# Shaping a minibinder for serine acetyltransferase

The target is serine acetyltransferase from Rhodobacterales.

Target sequence: MFLLHGQDRHLIAALHRFQNTAGHRGLRARIAGARGKLAHAFWTILSGSDIAREAKIARSVRFPHLNGVVIHREAVVEEDCLIMQQVTLGQTAKAGAPRVCRGAYIGAGAKVLGPVTIGHGARIGANAVVLTDVPEGATAVGVPARIVERDRADPERGGRSNTATAPDSSSS

Starting binder: SIAGEERRLRAEFEKAMRPLLAVAEAPDPEDGSDEADLRVLRALERQLGEFKAAATPLVRALRENGRDATIPERMLRVALEQ

Predicted complex (target, then binder):
């Protein structure tokens, strides 16, 4: 049994611990590097992910389900991104890996390939195959992915309103 | 079932490796001689060997049940390369 919550926090911390030793030498740097490598290997196996130790992933990035996530060593994921299960941030035959800008959402099973930029706040649909840049705030869906214009601000999220404090829940 | 067996093997892997993980995630000591630091490094190298032994049954079970074991196999190799 393992704790599904917080696995992404532990894995990201392991990456940072390993990466923080770059350019340092001596036994303490080797110890910190070895601890980072070990923690990364543990969480990779336990979670079923393949996130390279060199990938630059901001601490605030969340992976609600790490299973099947693959992230190339040259990939960059900026602050406040949400990356779902089975996502690939990888290469094509060409060099370069994706940059996922602040606040982007990458839907489950999406494949973002090559030196493309996913713009600030962009949303990538589930199972999309993204081979070109996605502008800031845009939504891309499909195989190959195409930009889909959002044509309204949607206040209808109120239908998803909280009902956790419904009055008829008895005080037990 | 195959899903139930995988879940059990992952739980056994986590249980076996939890003490090792506690060491791996511990803060670095603030003080220490080169000799103390070398002892810690040797202990970590031994723990990587124990990691391989603990992970190998999980990797084998994943393959035998038609599950993708490529990631765990690659992590085993990387971890042992120092």
């Amino acid at each position: 049994m393992f704790l599904l919550h917080g696995q992404d926090r532990h894995l990201i911390a392991a990456l940072h611990r390993f990466q923080n030793t770059a350019g340092h030498r001596g036994l303490r740097a080797r110890i910190a590097g070895a601890r980072g490598k070990l923690a990364h290997a543990f969480w990779t196996i336990l979670s079923g992910s393949d996130i390279a130790r060199e990938a630059k992933i901001a601490r605030s990035v969340r992976f609600p389900h790490l299973n099947g996530v693959v992230i190339h060593r040259e990939a960059v994921v900026e602050e406040d991104c949400l990356i779902m299960q089975q996502v690939t941030l990888g290469q094509t035959a060409k060099a370069g890996a994706p940059r996922v800008c602040r606040g982007a959402y990458i839907g489950a099973g999406a494949k973002v390939l090559g030196p493309v930029t996913i713009g600030h706040g962009a949303r990538i649909g589930a199972n999309a195959v993204v081979l070109t840049d996605v502008p800031e705030g845009a939504t891309a869906v499909g195989v190959p992915a195409r930009i889909v214009e959002r044509d309204r601000a949607d206040p209808e999220r109120g239908g998803r309103s909280n009902t956790a404090t419904a009055p008829d829940s008895s005080s037990s | 079932s195959i899903a139930g067996e995988e879940r059990r093997l992952r739980a056994e892997f986590e249980k076996a490796m939890r003490p090792l993980l506690a060491v791996a995630e511990a803060p670095d000591p603030e003080d220490g001689s080169d000799e103390a630091d070398l002892r810690v490094l040797r202990a970590l190298e031994r723990q990587l060997g124990e990691f391989k032994a603990a992970a190998t049954p999980l990797v084998r079970a994943l393959r035998e049940n038609g599950r993708d074991a490529t990631i765990p196999e690659r992590m085993l190799r990387v971890a042992l390369e120092q």

Every structure and binding outcome here comes from computational prediction, not measurement.

## The binder's helices

What happens with valine in place of Leu48, in the binder's second helix?

The mutant is computed to be about level with the starting design, which remains the incumbent, the best design so far. Leu48 rests against target Leu38, whereas the shorter valine finds no lasting partner. Elsewhere, binder Glu30 gains a backbone hydrogen bond with target Arg28. The contact between the leucines appears dispensable.

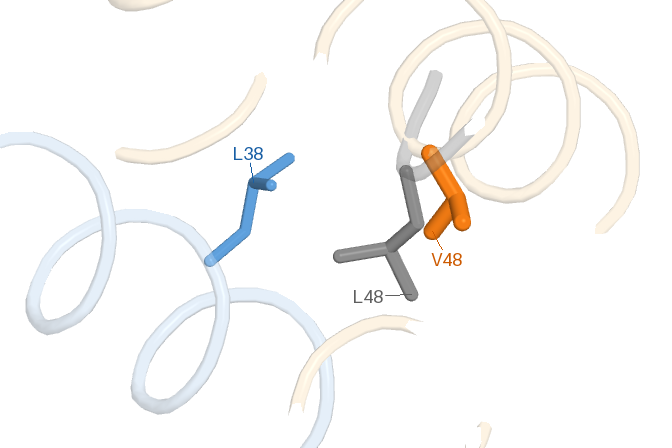
Valine (orange) in place of binder Leu48 (gray), with target Leu38 in blue. These views use one predicted model apiece and draw its polar contacts as dashes; some don't hold up in repeat predictions, and the text doesn't count them.

How does the binder fare with aspartate in place of Phe13 in the first helix, plus methionine in place of Leu41 and phenylalanine in place of Leu48 in the second?

The result is a predicted loss, and the swaps are dropped. In the incumbent, Phe13 lies against target Phe42 and Ile45, Leu41 against target Arg30 and Ile31, and Leu48 against target Leu38. The mutant cannot be placed reliably on the target, so its contacts are unknown. A charge facing a hydrophobic patch is a plausible cause, but no swap can be blamed alone.

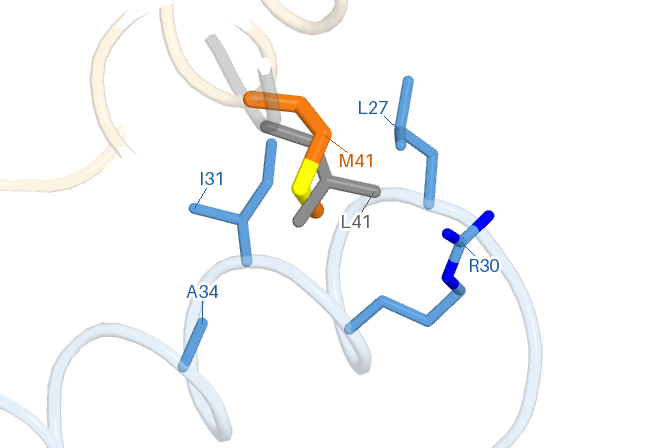
Methionine in place of binder Leu41, with target Leu27, Arg30, Ile31 and Ala34.

What does histidine in place of Arg74, in the third helix, do?

The score is essentially unchanged, and the incumbent stays. Arg74 forms a salt bridge with target Asp50, while the shorter, mostly neutral histidine holds no regular contact. Binder Pro29 also loses its backbone hydrogen bond with target Arg28, and binder Ala24 picks up target Ala39. The salt bridge seems to add little on balance.

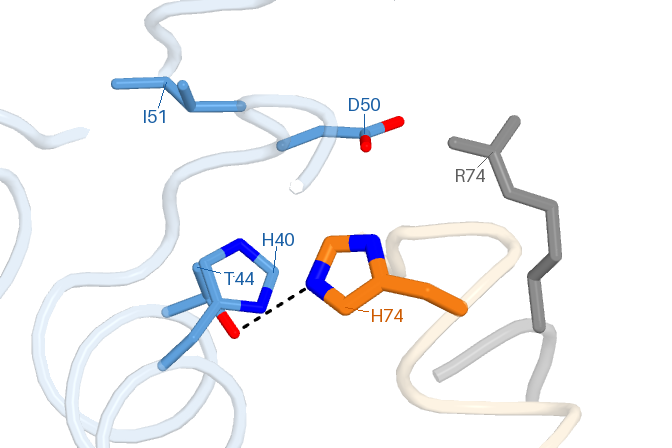
Histidine in place of binder Arg74, with target His40, Thr44, Asp50 and Ile51.

What follows from glycine in place of Ala79, near the end of that helix?

This is a large predicted gain, and the mutant becomes the incumbent. Alanine only grazes target Ala41, whereas glycine makes a backbone hydrogen bond with target Lys37. Binder Leu80 now meets target Ala34, and binder Leu48 leaves target Leu38. Glycine allows backbone shapes that alanine resists, which may let the helix end settle differently in this particular sequence.

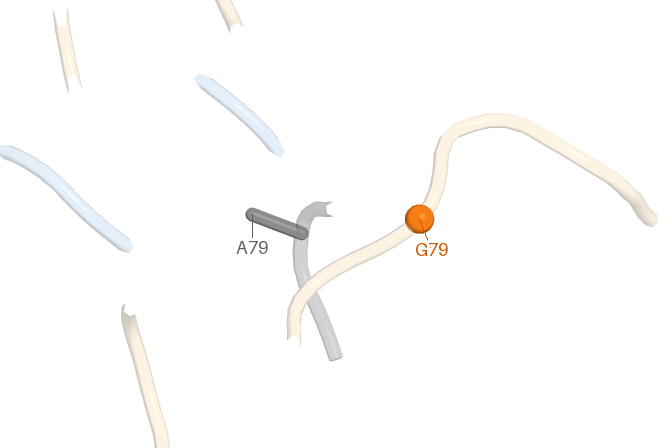
Glycine in place of binder Ala79, with no target residue near enough to be drawn.

## The loop and the helices around it

What comes of aspartate in place of Pro19 in the first helix, proline in place of Glu30 in the following loop, and threonine in place of Ile71 in the third helix?

The combination is computed to be favorable, and all three swaps are carried forward. Position 19 has no stable target contact before or after, and position 30 gives up a faint touch on target Arg28. Ile71 leans on target Asp50, while threonine just brushes target Ile45.

The first helix also changes its grip. Binder Met17 gains target Leu46 and binder Leu20 gains target Leu38 and Phe42, while binder Phe13 lets go of target Phe42 and Ile45. Removing a proline from a helix and adding one to a loop could steady both, though the credit cannot be divided among the swaps.

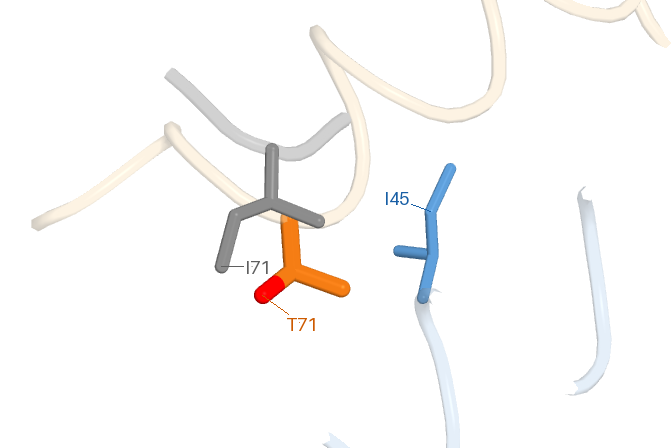
Threonine in place of binder Ile71, with target Ile45.

How about proline in place of Glu14 in the first helix, glutamine in place of Gly32 in the loop, and isoleucine in place of Phe51 in the second helix?

This mutant is far inferior by the score and is set aside. Neither residue at position 14 holds the target, and position 32 skims target Arg28 either way. Phe51 sits against target Phe42, but isoleucine only grazes target Leu38 and Ala41. The binder shifts, and its Ala26 and Asp28 lose their bonds to target Arg35. Either a helix disrupted by proline or the missing aromatic ring could contribute.

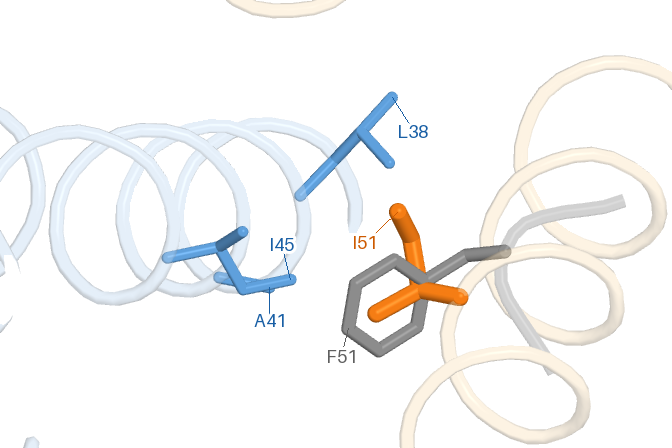
Isoleucine in place of binder Phe51, with target Leu38, Ala41 and Ile45.

What if the loop takes tyrosine in place of Ala26 and valine in place of Asp31, while the second helix takes glutamate in place of Asp37?

The set is computed to be unfavorable and is not kept. Val31 presses more closely on target Arg28 than aspartate does, and Glu37 preserves the packing with target Leu27 and Arg28. Tyr26 retains alanine's backbone hydrogen bond with target Arg35, but both it and binder Ala24 lose their bonds to target Arg17. The bulky ring may disturb this stretch of backbone, although its effect is not isolated.

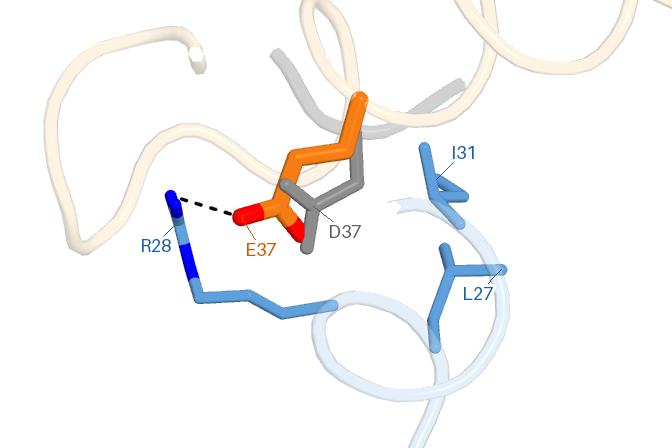
Glutamate in place of binder Asp37, with target Leu27, Arg28 and Ile31.

## The ends of the first and third helices

How does isoleucine in place of Leu21, in the first helix, compare?

The swap is predicted to be neutral, so leucine stays. Both side chains nestle against target Phe42 and Trp43. Elsewhere, binder Glu14 reaches target Phe2 and binder Asp28 pairs with target Arg17, without a clear benefit. This aromatic patch seems to accept either hydrophobic shape.

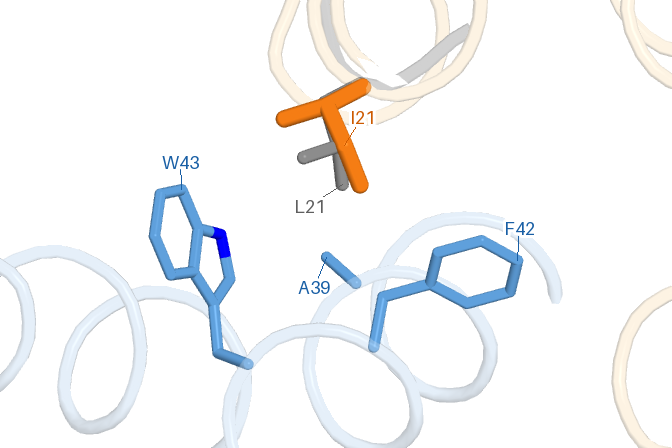
Isoleucine in place of binder Leu21, with target Ala39, Phe42 and Trp43.

What is the effect of arginine in place of Glu25, at the end of the first helix?

It brings a large predicted loss, and the incumbent stands. Glu25 hydrogen bonds with target His10 and Trp43, whereas the mutant has no trustworthy bound arrangement. A carboxylate can accept hydrogen bonds from the NH groups of those rings, and arginine's side chain cannot. Its positive charge may also be repelled by target Arg17 and Arg35 nearby.

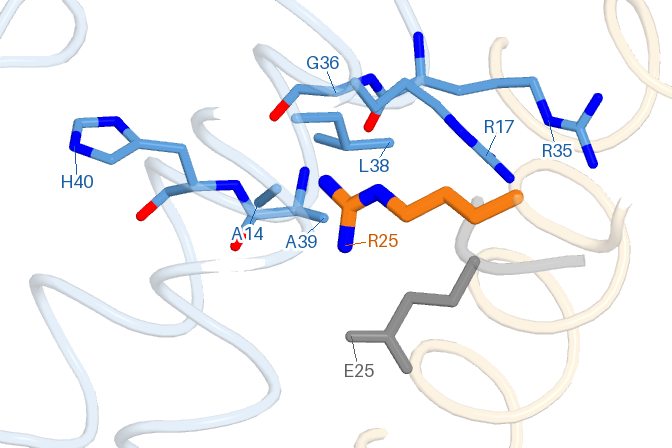
Arginine in place of binder Glu25, laid onto the earlier pose, with target residues including Arg17, Arg35, Ala39 and His40.

What happens with alanine in place of Gly79, restoring the starting residue in the third helix?

The mutant is superior by the score and becomes the incumbent. By now Gly79 no longer bonds with target Lys37, and alanine has no persistent contact either. Binder Asp28 gains a salt bridge with target Arg17, but local contacts do not explain the result. Once glycine has no interface role, alanine's preference for helices may win out, which would make the better residue depend on the rest of the sequence.

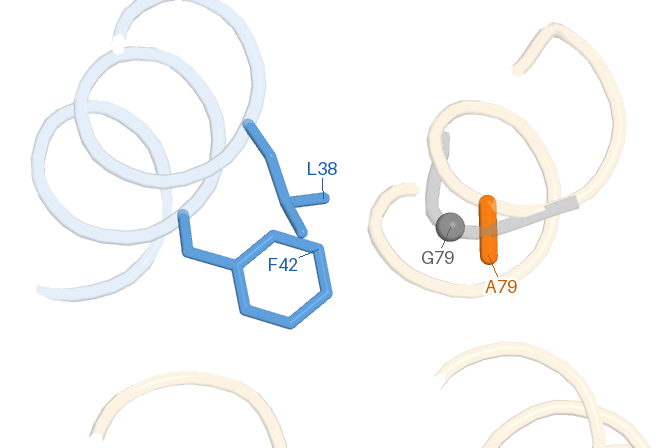
Alanine in place of binder Gly79, with target Leu38 and Phe42.

## The loop beside the target's arginines

Where the first helix runs into the loop, what results from leucine in place of Glu25, methionine in place of Ala26 and glycine in place of Pro29?

Together they are computed to be strongly unfavorable, and none is kept. Leu25 lies against target His10 and Ala39 but cannot make glutamate's hydrogen bonds. Met26 preserves the backbone bonds with target Arg17 and Arg35, while Gly29 trades proline's backbone bond with target Arg28 for a glancing touch. Losing the carboxylate is a likely cause, and a looser loop may add to it.

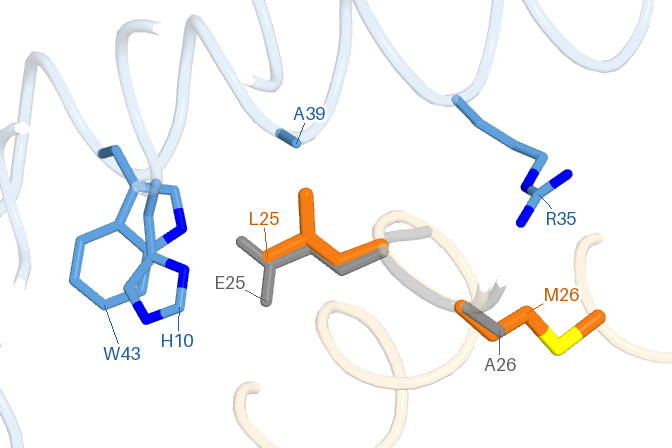
Leucine and methionine in place of binder Glu25 and Ala26, with target His10, Arg35, Ala39 and Trp43.

What does lysine in place of Ala26 do on its own?

It gives a predicted loss, so alanine remains. The backbone hydrogen bonds with target Arg17 and Arg35 survive, so the contacts offer no explanation. A positive charge near these arginines may be costly. Size could also matter, since the mutants carrying tyrosine or methionine here lose ground too, albeit alongside other swaps.

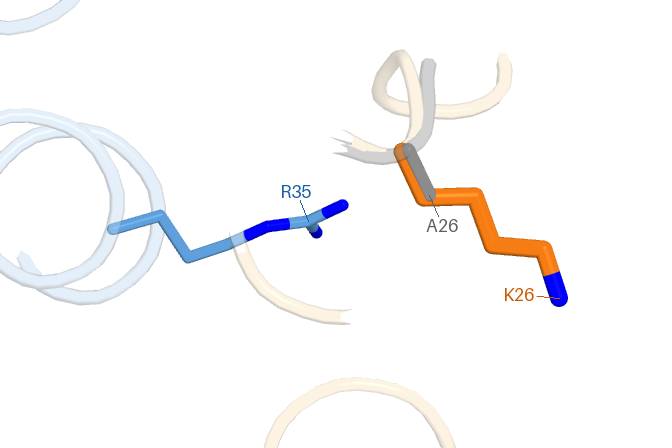
Lysine in place of binder Ala26, with target Arg35.

Further along the loop, how does glutamate in place of Asp31 fare?

The two designs are about even by the score, and the incumbent is retained. Aspartate scarcely reaches target Arg28, while the longer glutamate settles against it with the same charge. The closer contact brings no evident predicted benefit, perhaps because restraining a flexible side chain has its own cost.

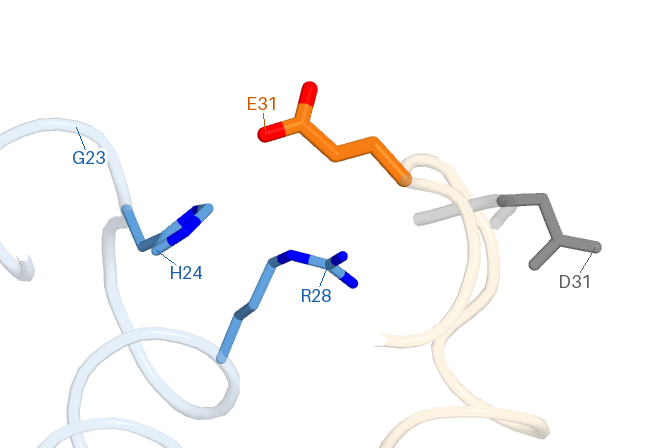
Glutamate in place of binder Asp31, with target Gly23, His24 and Arg28.

## The second helix and its neighbors

What follows from aspartate in place of Phe51, in the second helix?

The predicted loss is large, and the swap is discarded. Phe51 rests on target Phe42, and with aspartate the binder has no dependable placement. A short, charged side chain probably suits neither this hydrophobic surface nor the packing among the binder's own helices. The earlier mutant containing Ile51 is consistent with a need for a large ring, without proving it.

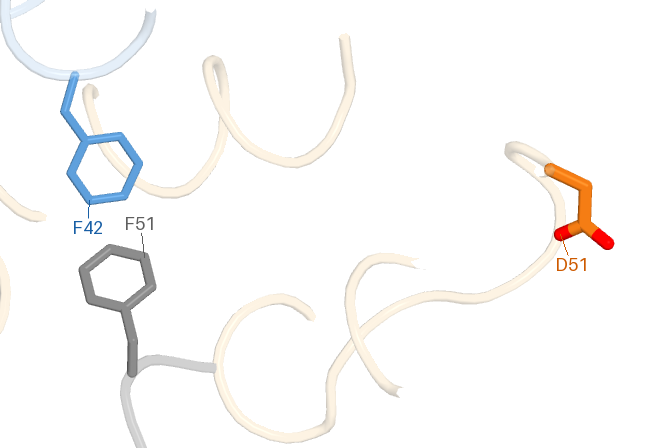
Aspartate in place of binder Phe51, laid onto the earlier pose, with target Phe42.

What about methionine in place of Val23 and lysine in place of Glu25 in the first helix, with isoleucine in place of Val40 in the second?

By the score this mutant is far inferior, and the incumbent holds. Met23 keeps the backbone hydrogen bond with target Arg35, while Ile40 keeps valine's contact with target Ile31 but not with Arg35. Lys25 makes a backbone bond with target Arg17 and forfeits glutamate's bonds with target His10 and Trp43. That forfeit is the leading suspect, given the other mutants at position 25, though the accompanying swaps may share the blame.

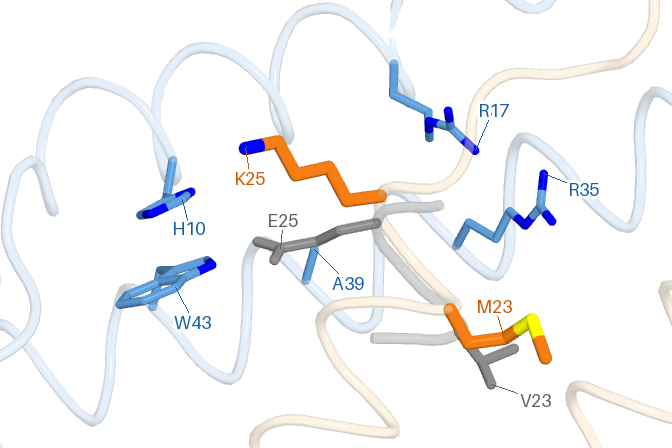
Lysine and methionine in place of binder Glu25 and Val23, with target His10, Arg17, Arg35, Ala39 and Trp43.

How does the design respond to arginine in place of Leu44, in the second helix?

No real change is predicted, and leucine is kept. Leu44 lies along target Arg35, whereas arginine rests on neighboring target Ala34. Its long hydrocarbon stem may stand in for leucine while the charged tip stays in water.

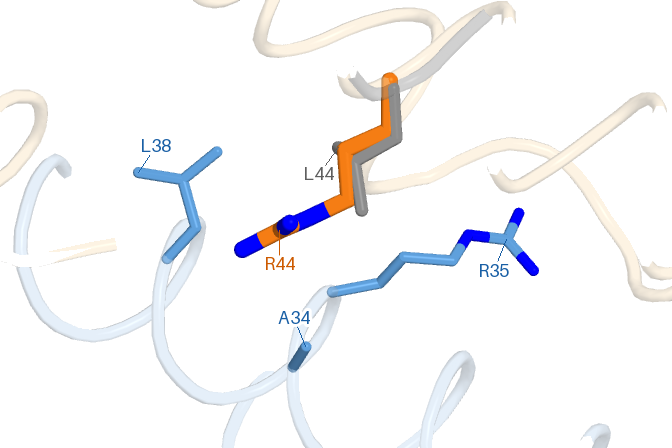
Arginine in place of binder Leu44, with target Ala34, Arg35 and Leu38.

And what of the opposite charge, glutamate in place of Leu44?

This too is computed to be neutral, leaving the incumbent in place. Like leucine, glutamate lies against target Arg35, and no salt bridge appears. Since hydrophobic, positive and negative side chains fare alike, the position probably sits at a tolerant, partly exposed edge of the interface.

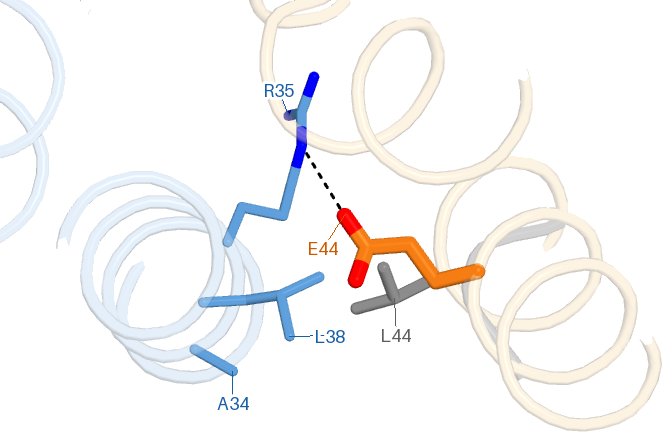
Glutamate in place of binder Leu44, with target Ala34, Arg35 and Leu38.

## The whole interface

The best design overall is the mutant that restores Ala79, and it is far superior to the start by the score. It carries aspartate in place of Pro19, proline in place of Glu30 and threonine in place of Ile71.

Final binder: SIAGEERRLRAEFEKAMRDLLAVAEAPDPPDGSDEADLRVLRALERQLGEFKAAATPLVRALRENGRDATTPERMLRVALEQ

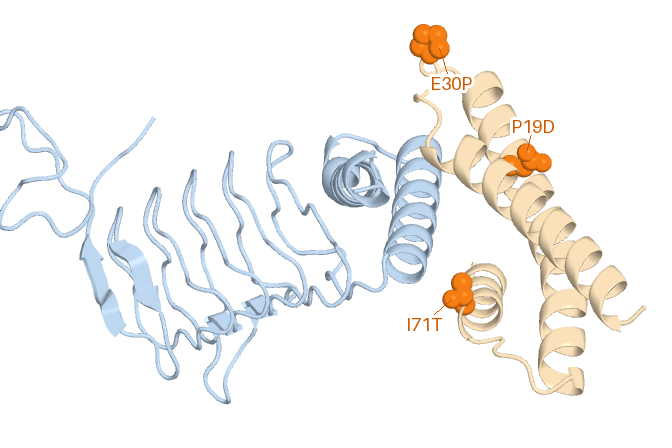
The final complex, with the target pale blue, the binder pale orange and the side chains that differ from the start as orange spheres.

The predictions favor a hydrophobic face over target Leu38, Phe42, Trp43, Ile45 and Leu46, supplied by binder Met17, Leu20, Leu21, Phe51, Met75 and Val78. Phenylalanine is the preferred residue among those tried at position 51, while position 21 accepts leucine or isoleucine. Binder Leu38, Val40 and Leu41 cover another patch at target Leu27 and Ile31.

Among polar contacts, the clearest predicted preference is for binder Glu25, hydrogen bonded to target His10 and Trp43. Beside it, the favored design meets target Arg17, Arg28 and Arg35 with acidic Asp28 and Asp37 and with the backbone of Val23, Ala26 and Pro29.

Binder positions 31, 44, 48 and 74 tolerate the single swaps tried, and the choice between glycine and alanine at 79 depends on context. The predictions argue against a basic or hydrophobic residue at 25, aspartate at 51 and lysine at 26. With less certainty, they also disfavor other bulky residues at 26 and proline within the first helix.